# Substitutions in an antibody Fv against a plasmid stabilization protein

The target is a plasmid stabilization protein from Betaproteobacteria.

Target sequence (residues cited without a prefix): MPSIKYSAQAIADLKRLHDFLATLDKDVAKRAVSVIRDALQKIAIMPERFRPVEDKMYHREVIIDFGSSGYIARFRHVSNGDITIARIKHQKEDDFR

Starting Fv (heavy chain H: and light chain L:, each numbered sequentially): VH: QVQLQQPGAELVKPGASVKMSCKASGYTFTDHDMTWVKQRPGQGLEWIGDIIPRYGKGNYNEKFKSKATLTVDTSSSTAYMQLRSLTSEDSAVYYCARDEWLDPKGSTGMDYWGQGTSVTVSS VL: DIVLTQSPVSLAVSLGQRATISCRASESLYDSQVNYLYWYQQKPGQAPKLLIYRATSLQSGIPARFSGSGSRTDFTLTIHPVEADDVATYYCQQDLKTPDTFGGGTKLEIK

All structures and binding effects here are predictions, and none comes from a measurement.

## Trial 1

Is the binder with H:K57L and H:L102Y predicted to be weaker or stronger?

Result: Much weaker, so the starting design remains the parent. In the parent, H:Lys57 in CDR-H2 rests against Thr23, and H:Leu102 in CDR-H3 against Ile11 and Lys15. The variant cannot be placed reliably on the target, so its contacts are unknown. A bulky tyrosine may crowd the helix, but either substitution could be responsible.

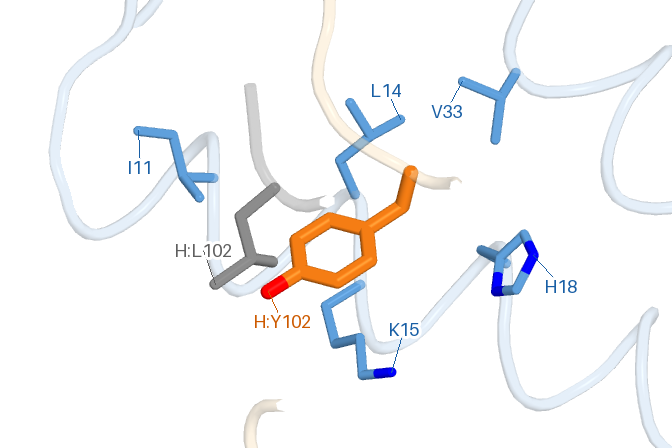
H:L102Y is overlaid on the parent's pose near Ile11, Leu14 and Lys15, with the old side chain gray, the new one orange and target residues blue. Throughout, dashed lines are the polar contacts of just the one model drawn; the description keeps to bonds found in a majority of the models.

## Trial 2

H:W101E would impair recognition of the target. True?

Result: Not true; predicted recognition stays steady, and the parent is kept. H:Trp101 in CDR-H3 covers Leu14, Lys15 and His18, whereas glutamate only grazes Ile11. However, the neighboring H:Leu102 picks up Leu14, His18 and Val33, which plausibly makes up for the missing ring.

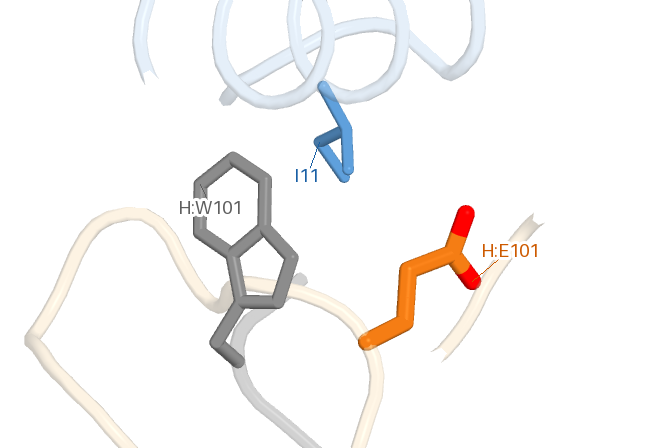
H:W101E is shown near Ile11, with the parent overlaid on the new pose.

## Trial 3

What is the expected binding outcome of H:I52V with H:K105Y?

Result: Probably improved binding, and this variant becomes the parent. In CDR-H2, the shorter H:Val52 keeps isoleucine's contact with Asp19 but gives up Ala22. In CDR-H3, H:Lys105 hardly reaches Arg37, while tyrosine lies against it. Replacing a positive charge with a ring beside arginine is a likely source of the gain, though neither substitution is tested alone.

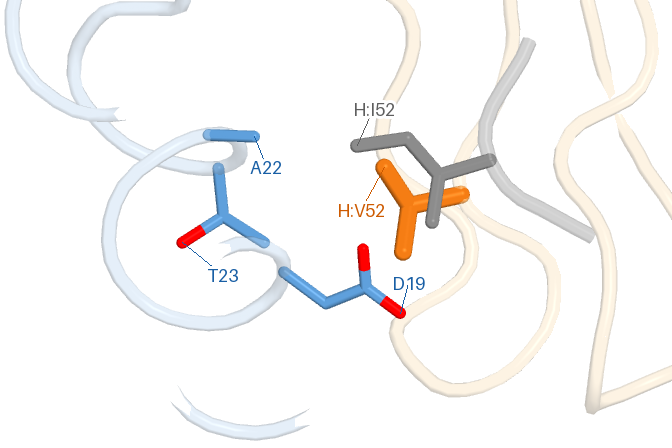
H:I52V is shown with Asp19, Ala22 and Thr23.

## Trial 4

Is any binding benefit predicted from H:D50G with L:S32E?

Result: None. The pair is a large liability and is dropped. Glycine removes the salt bridge from H:Asp50 in CDR-H2 to Lys26. In CDR-L1, L:Ser32 touches Ser34 and hydrogen-bonds to Asp38, whereas glutamate sets a negative charge beside that same aspartate. L:Asp31 also loses its hydrogen bond to Ser34. Both lost attraction and new repulsion could contribute.

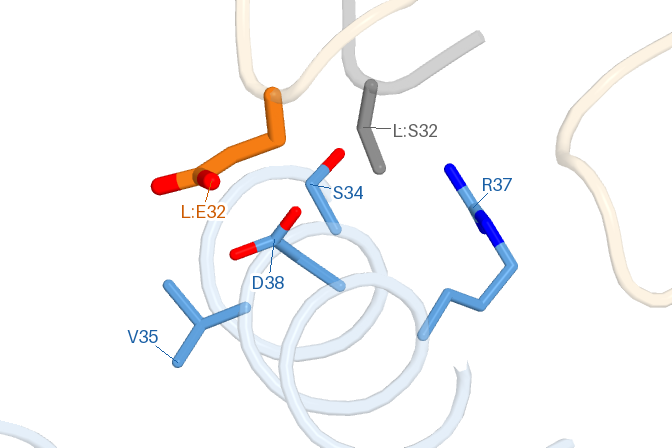
L:S32E is shown with Ser34, Arg37 and Asp38.

## Trial 5

Do H:P104T and H:Y105L undermine what the parent already does well against the target?

Result: Yes, they undermine predicted binding, and the parent stays. At the CDR-H3 tip, threonine keeps proline's contact with the strand residue Tyr6 and adds Leu14. Leucine meets Arg37, as tyrosine does. These contacts do not explain the decline, although losing proline's rigidity or tyrosine's flat ring might.

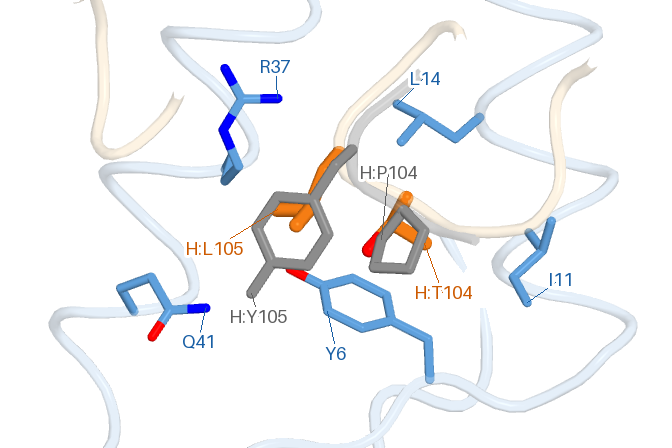
H:P104T and H:Y105L are shown with Tyr6, Leu14 and Arg37.

## Trial 6

With H:Y55G and L:D95E, is the modelled binder weaker or stronger?

Result: Weaker, and neither substitution is kept. H:Tyr55 in CDR-H2 spreads over Asp19, Phe20 and Thr23, while glycine merely brushes Thr23. Position L:95 in CDR-L3 makes a backbone hydrogen bond to Lys30 with either acid. The lost aromatic surface is therefore the likelier cause.

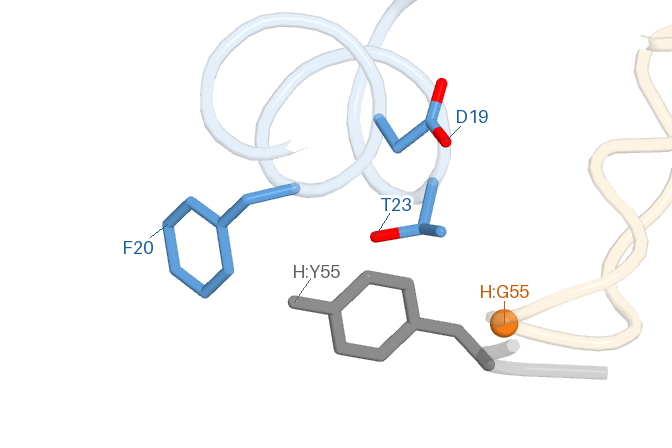
H:Y55G is shown with Asp19, Phe20 and Thr23.

## Trial 7

H:P104E would impair recognition of the target. True?

Result: Not true; recognition is predicted to improve, and H:Glu104 joins the parent. Proline here touches Tyr6. Glutamate keeps that contact, lies along Arg37 and adds a backbone hydrogen bond to it, while L:Tyr36 comes to rest on Lys30. A longer, negative side chain plausibly suits the nearby arginine, although no salt bridge appears.

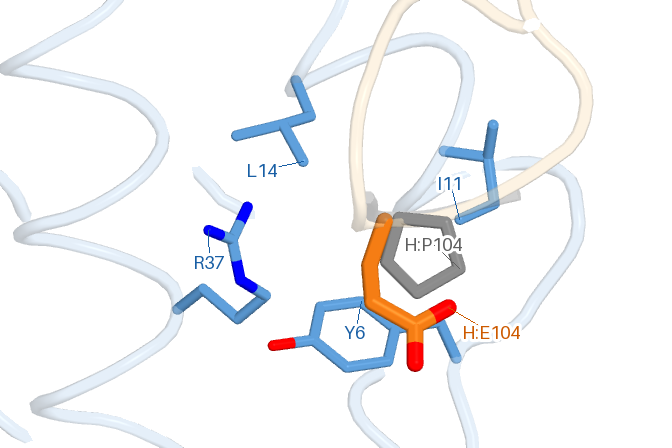
H:P104E is shown with Tyr6, Leu14 and Arg37.

## Trial 8

What is the expected binding outcome of H:Y105W with L:S32N?

Result: Probably diminished binding, so the parent stands. Tryptophan sits against Arg37 just as tyrosine does. In this parent, L:Ser32 hydrogen-bonds to Arg37 and Asp38. Asparagine keeps the backbone bond to Arg37 but otherwise turns to Ser34, leaving Asp38. That shift may be the cost, though the larger ring at H:105 cannot be ruled out.

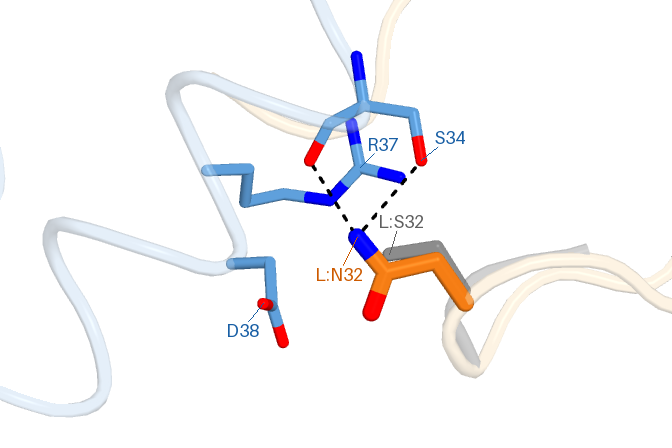
L:S32N is shown with Ser34, Arg37 and Asp38.

## Trial 9

Is any binding benefit predicted from L:Y36E?

Result: No benefit, no harm, and the parent is unchanged. L:Tyr36 in CDR-L1 leans on Lys30, while glutamate finds no lasting partner. L:Asp95 gains a salt bridge to the same lysine, which may offset the lost packing.

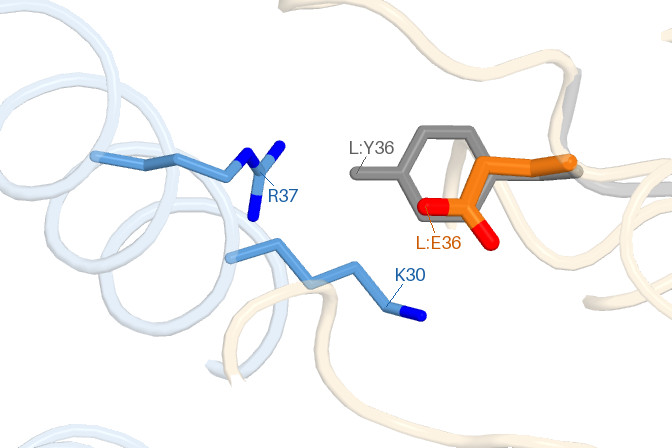
L:Y36E is shown with Lys30 and Arg37.

## Trial 10

Does L:D31V undermine what the parent already does well?

Result: No, it keeps pace in predicted binding, without replacing the parent. L:Asp31 in CDR-L1 hydrogen-bonds to Ser34. Valine has no polar group to continue that bond and only skims Arg37. The bond seems to be worth little, perhaps because water can satisfy the serine equally well.

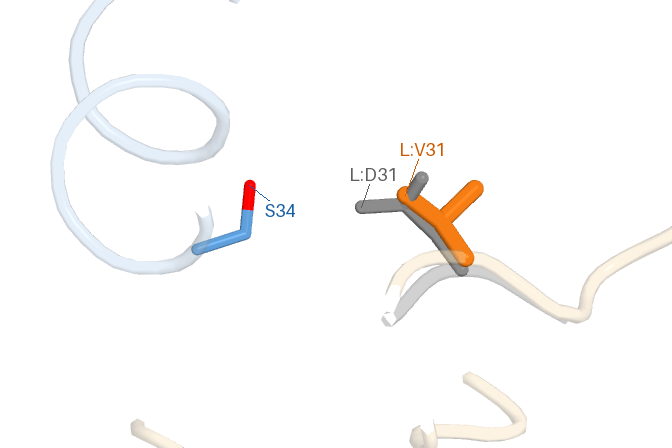
L:D31V is shown with Ser34.

## Trial 11

Is the binder with H:D31E and L:L96T expected to be weaker or stronger?

Result: Neither, and the parent stays. Position H:31 in CDR-H1 makes only glancing contact with Lys15, before and after. The same holds for L:96 in CDR-L3 with Asp27 and Lys30. Both lie at the margin of the interface, which probably explains their tolerance. L:Tyr36 loses its packing on Lys30 without evident cost.

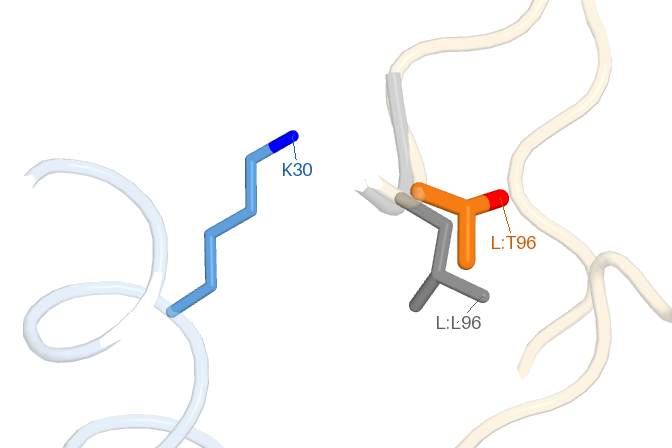
L:L96T is shown with Lys30.

## Trial 12

L:S32H would impair recognition of the target. True?

Result: Not true; modelled recognition holds steady, and serine is retained. Histidine preserves the backbone hydrogen bond to Arg37 and the hydrogen bond to Asp38. It gives up serine's side-chain bond to Arg37 but settles against Ser34 and Asp38. There is evidently room for a ring. Unlike the glutamate and asparagine tried here, histidine still bonds to Asp38, which may be what matters.

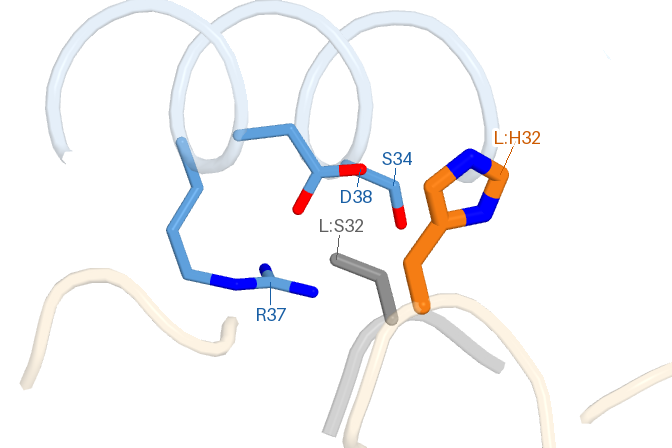
L:S32H is shown with Ser34, Arg37 and Asp38.

## Trial 13

What is the expected binding outcome of H:D103N?

Result: Probably diminished binding, so H:Asp103 stays. Both side chains at this CDR-H3 position only graze Ile11, and L:Tyr36 slips off Lys30. The contacts explain little, since that packing also disappears harmlessly in trial 11. Because asparagine is nearly the same shape but neutral, the charge may matter, either in shaping the loop or in attracting basic target residues from a distance.

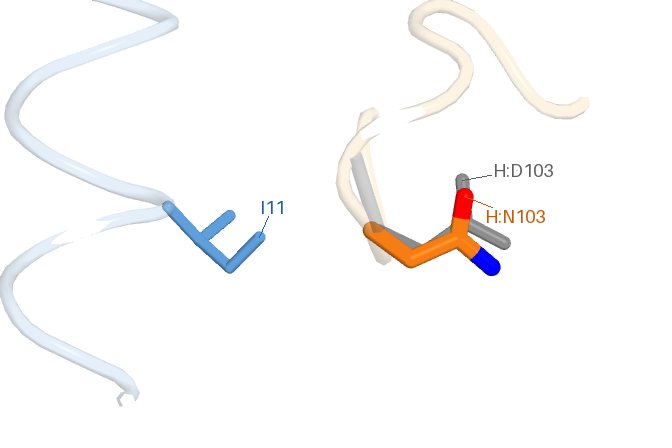
H:D103N is shown with Ile11.

## Trial 14

Is any binding benefit predicted from L:L96R with L:D100Y?

Result: Yes, a predicted benefit, and both CDR-L3 substitutions enter the parent. Arginine, like leucine, scarcely meets Asp27 and Lys30. Tyrosine trades the salt bridge from L:Asp100 to Lys26 for packing against that lysine. H:Asp50 and L:Thr98 also close in on Lys26, and L:Asp95 gains a salt bridge to Lys30. Enclosing Lys26, with H:Asp50 still balancing its charge, may be worth more than another acid beside it.

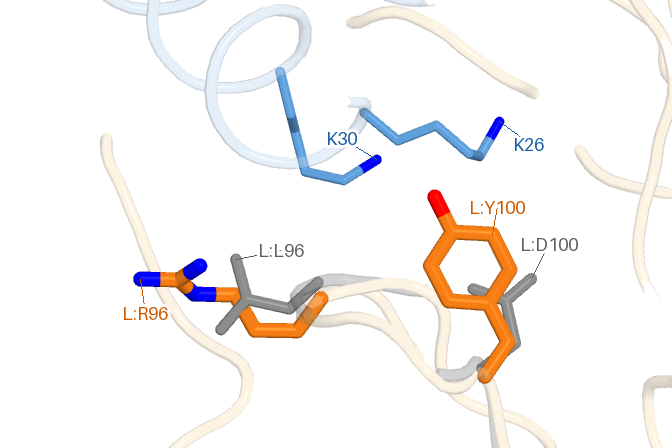
L:D100Y and L:L96R are shown with Lys26 and Lys30.

## Trial 15

Do L:Q33H and L:Y36D undermine what the parent already does well?

Result: No, they are predicted to keep pace, and the parent is retained. In CDR-L1, histidine loses the hydrogen bond from L:Gln33 to Gln41. Aspartate keeps tyrosine's contact with Lys30 and adds a salt bridge, while L:Asp31 loses one to Arg31. The gains and losses may cancel, or each may be small.

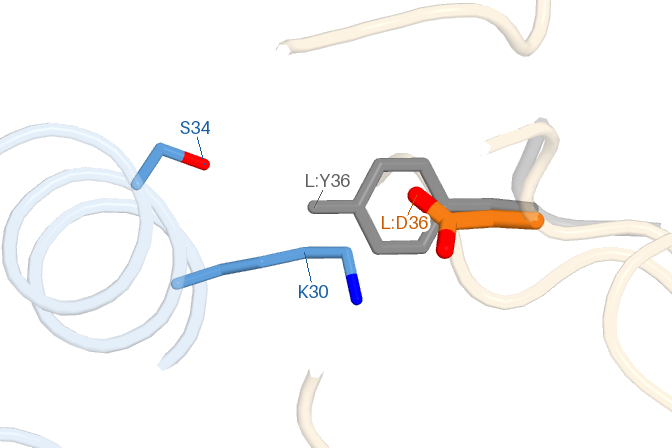
L:Y36D is shown with Lys30 and Ser34.

## Trial 16

With L:R96G, is the modelled binder weaker or stronger?

Result: Neither, and arginine stays in the parent. Both residues sit at the fringe of Asp27 and Lys30. Since the whole side chain can go without a predicted penalty, the gain in trial 14 probably comes mainly from L:Tyr100.

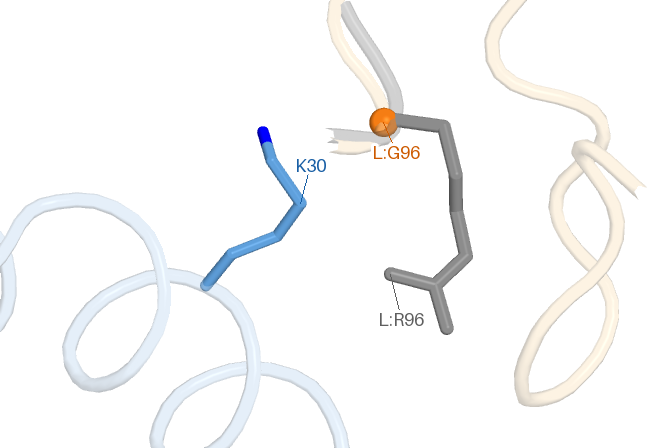
L:R96G is shown with Lys30.

## Trial 17

H:D50E with H:Y105E would impair recognition of the target. True?

Result: True, predicted recognition is severely impaired, and the pair is dropped. H:Glu50 keeps aspartate's packing and salt bridge with Lys26. H:Glu105, despite its complementary charge, nearly loses touch with Arg37, which tyrosine covers. The links from L:Asp31 to Arg31 and from L:Gln33 to Gln41 also vanish. The missing ring is the more visible suspect, but a longer acid at H:50 could also shift the fit.

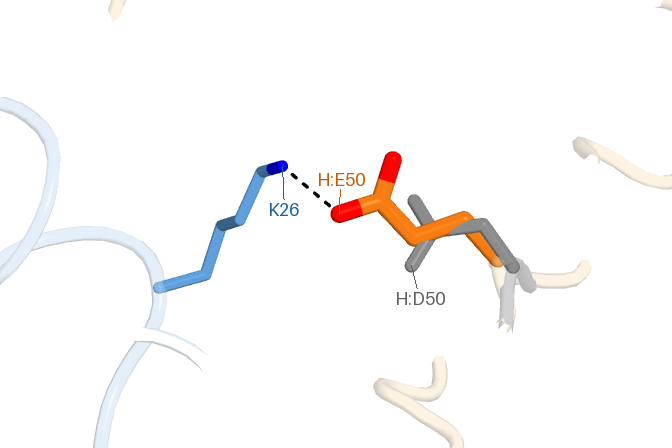
H:D50E is shown with Lys26.

## Trial 18

What is the expected binding outcome of H:E104P with H:Y105K?

Result: Probably greatly diminished binding, so the parent stands. These substitutions restore the starting residues at the CDR-H3 tip. Proline keeps Tyr6 and the backbone hydrogen bond to Arg37, but neither it nor lysine packs against that arginine. L:Ser32 gains contact with Ser34, and L:Gln33 loses Gln41. Uncovering Arg37 and returning a positive charge beside it plausibly explains the drop, in agreement with trials 3 and 7.

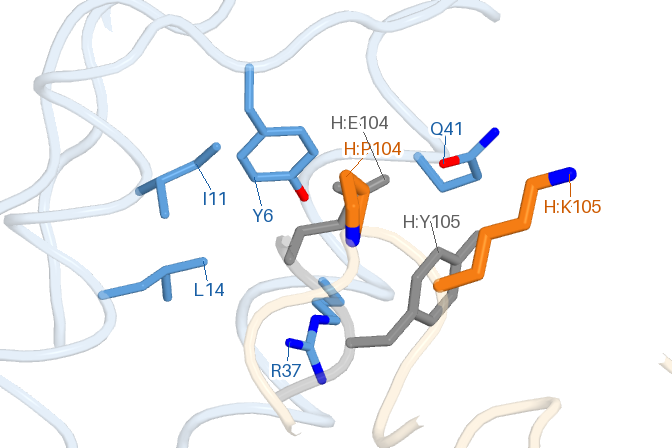
H:E104P and H:Y105K are shown with Tyr6, Arg37 and Gln41.

## The best design

The best design comes from trial 14 and carries H:I52V, H:P104E, H:K105Y, L:L96R and L:D100Y. It is predicted to bind far better than the start, with a confidently modelled interface.

Final sequence: VH: QVQLQQPGAELVKPGASVKMSCKASGYTFTDHDMTWVKQRPGQGLEWIGDIVPRYGKGNYNEKFKSKATLTVDTSSSTAYMQLRSLTSEDSAVYYCARDEWLDEYGSTGMDYWGQGTSVTVSS VL: DIVLTQSPVSLAVSLGQRATISCRASESLYDSQVNYLYWYQQKPGQAPKLLIYRATSLQSGIPARFSGSGSRTDFTLTIHPVEADDVATYYCQQDRKTPYTFGGGTKLEIK

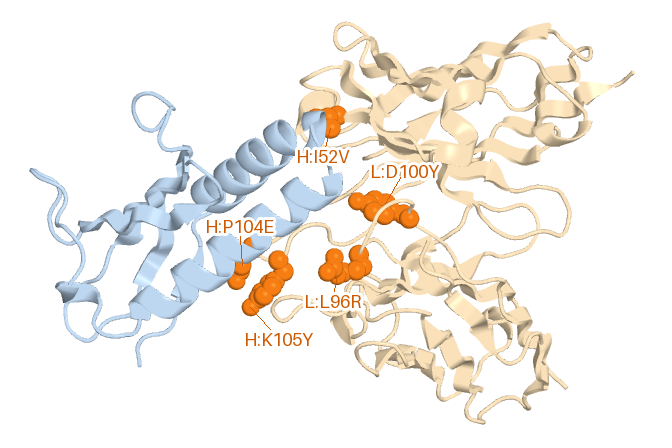
The final complex is shown with the target pale blue, the binder pale orange and the side chains that differ from the start as orange spheres.

## What this target wants from a binder

The predictions favor close packing around the basic residues of this largely helical site. Beside Arg37, they favor glutamate at H:104 and tyrosine at H:105. Around Lys26, they favor aspartate at H:50 with tyrosine at L:100. Opposite charge alone does not seem to be enough for either target residue.

They also favor keeping H:Tyr55 over Asp19, Phe20 and Thr23, an aspartate at H:103, and serine or histidine at L:32 to bond with Asp38. The patch around Leu14 and His18 appears to need nonpolar cover, which either H:Trp101 or H:Leu102 can supply. Positions H:31, L:31, L:33, L:36 and L:96 tolerate the substitutions tried.

The clearest thing to avoid is neutralizing H:Asp103. Evidence from paired substitutions also argues against an acid facing Asp38, a lysine beside Arg37, glycine at H:50 or H:55, and trading the ring at H:105 for leucine or glutamate. Combining H:K57L with H:L102Y leaves no reliable predicted complex.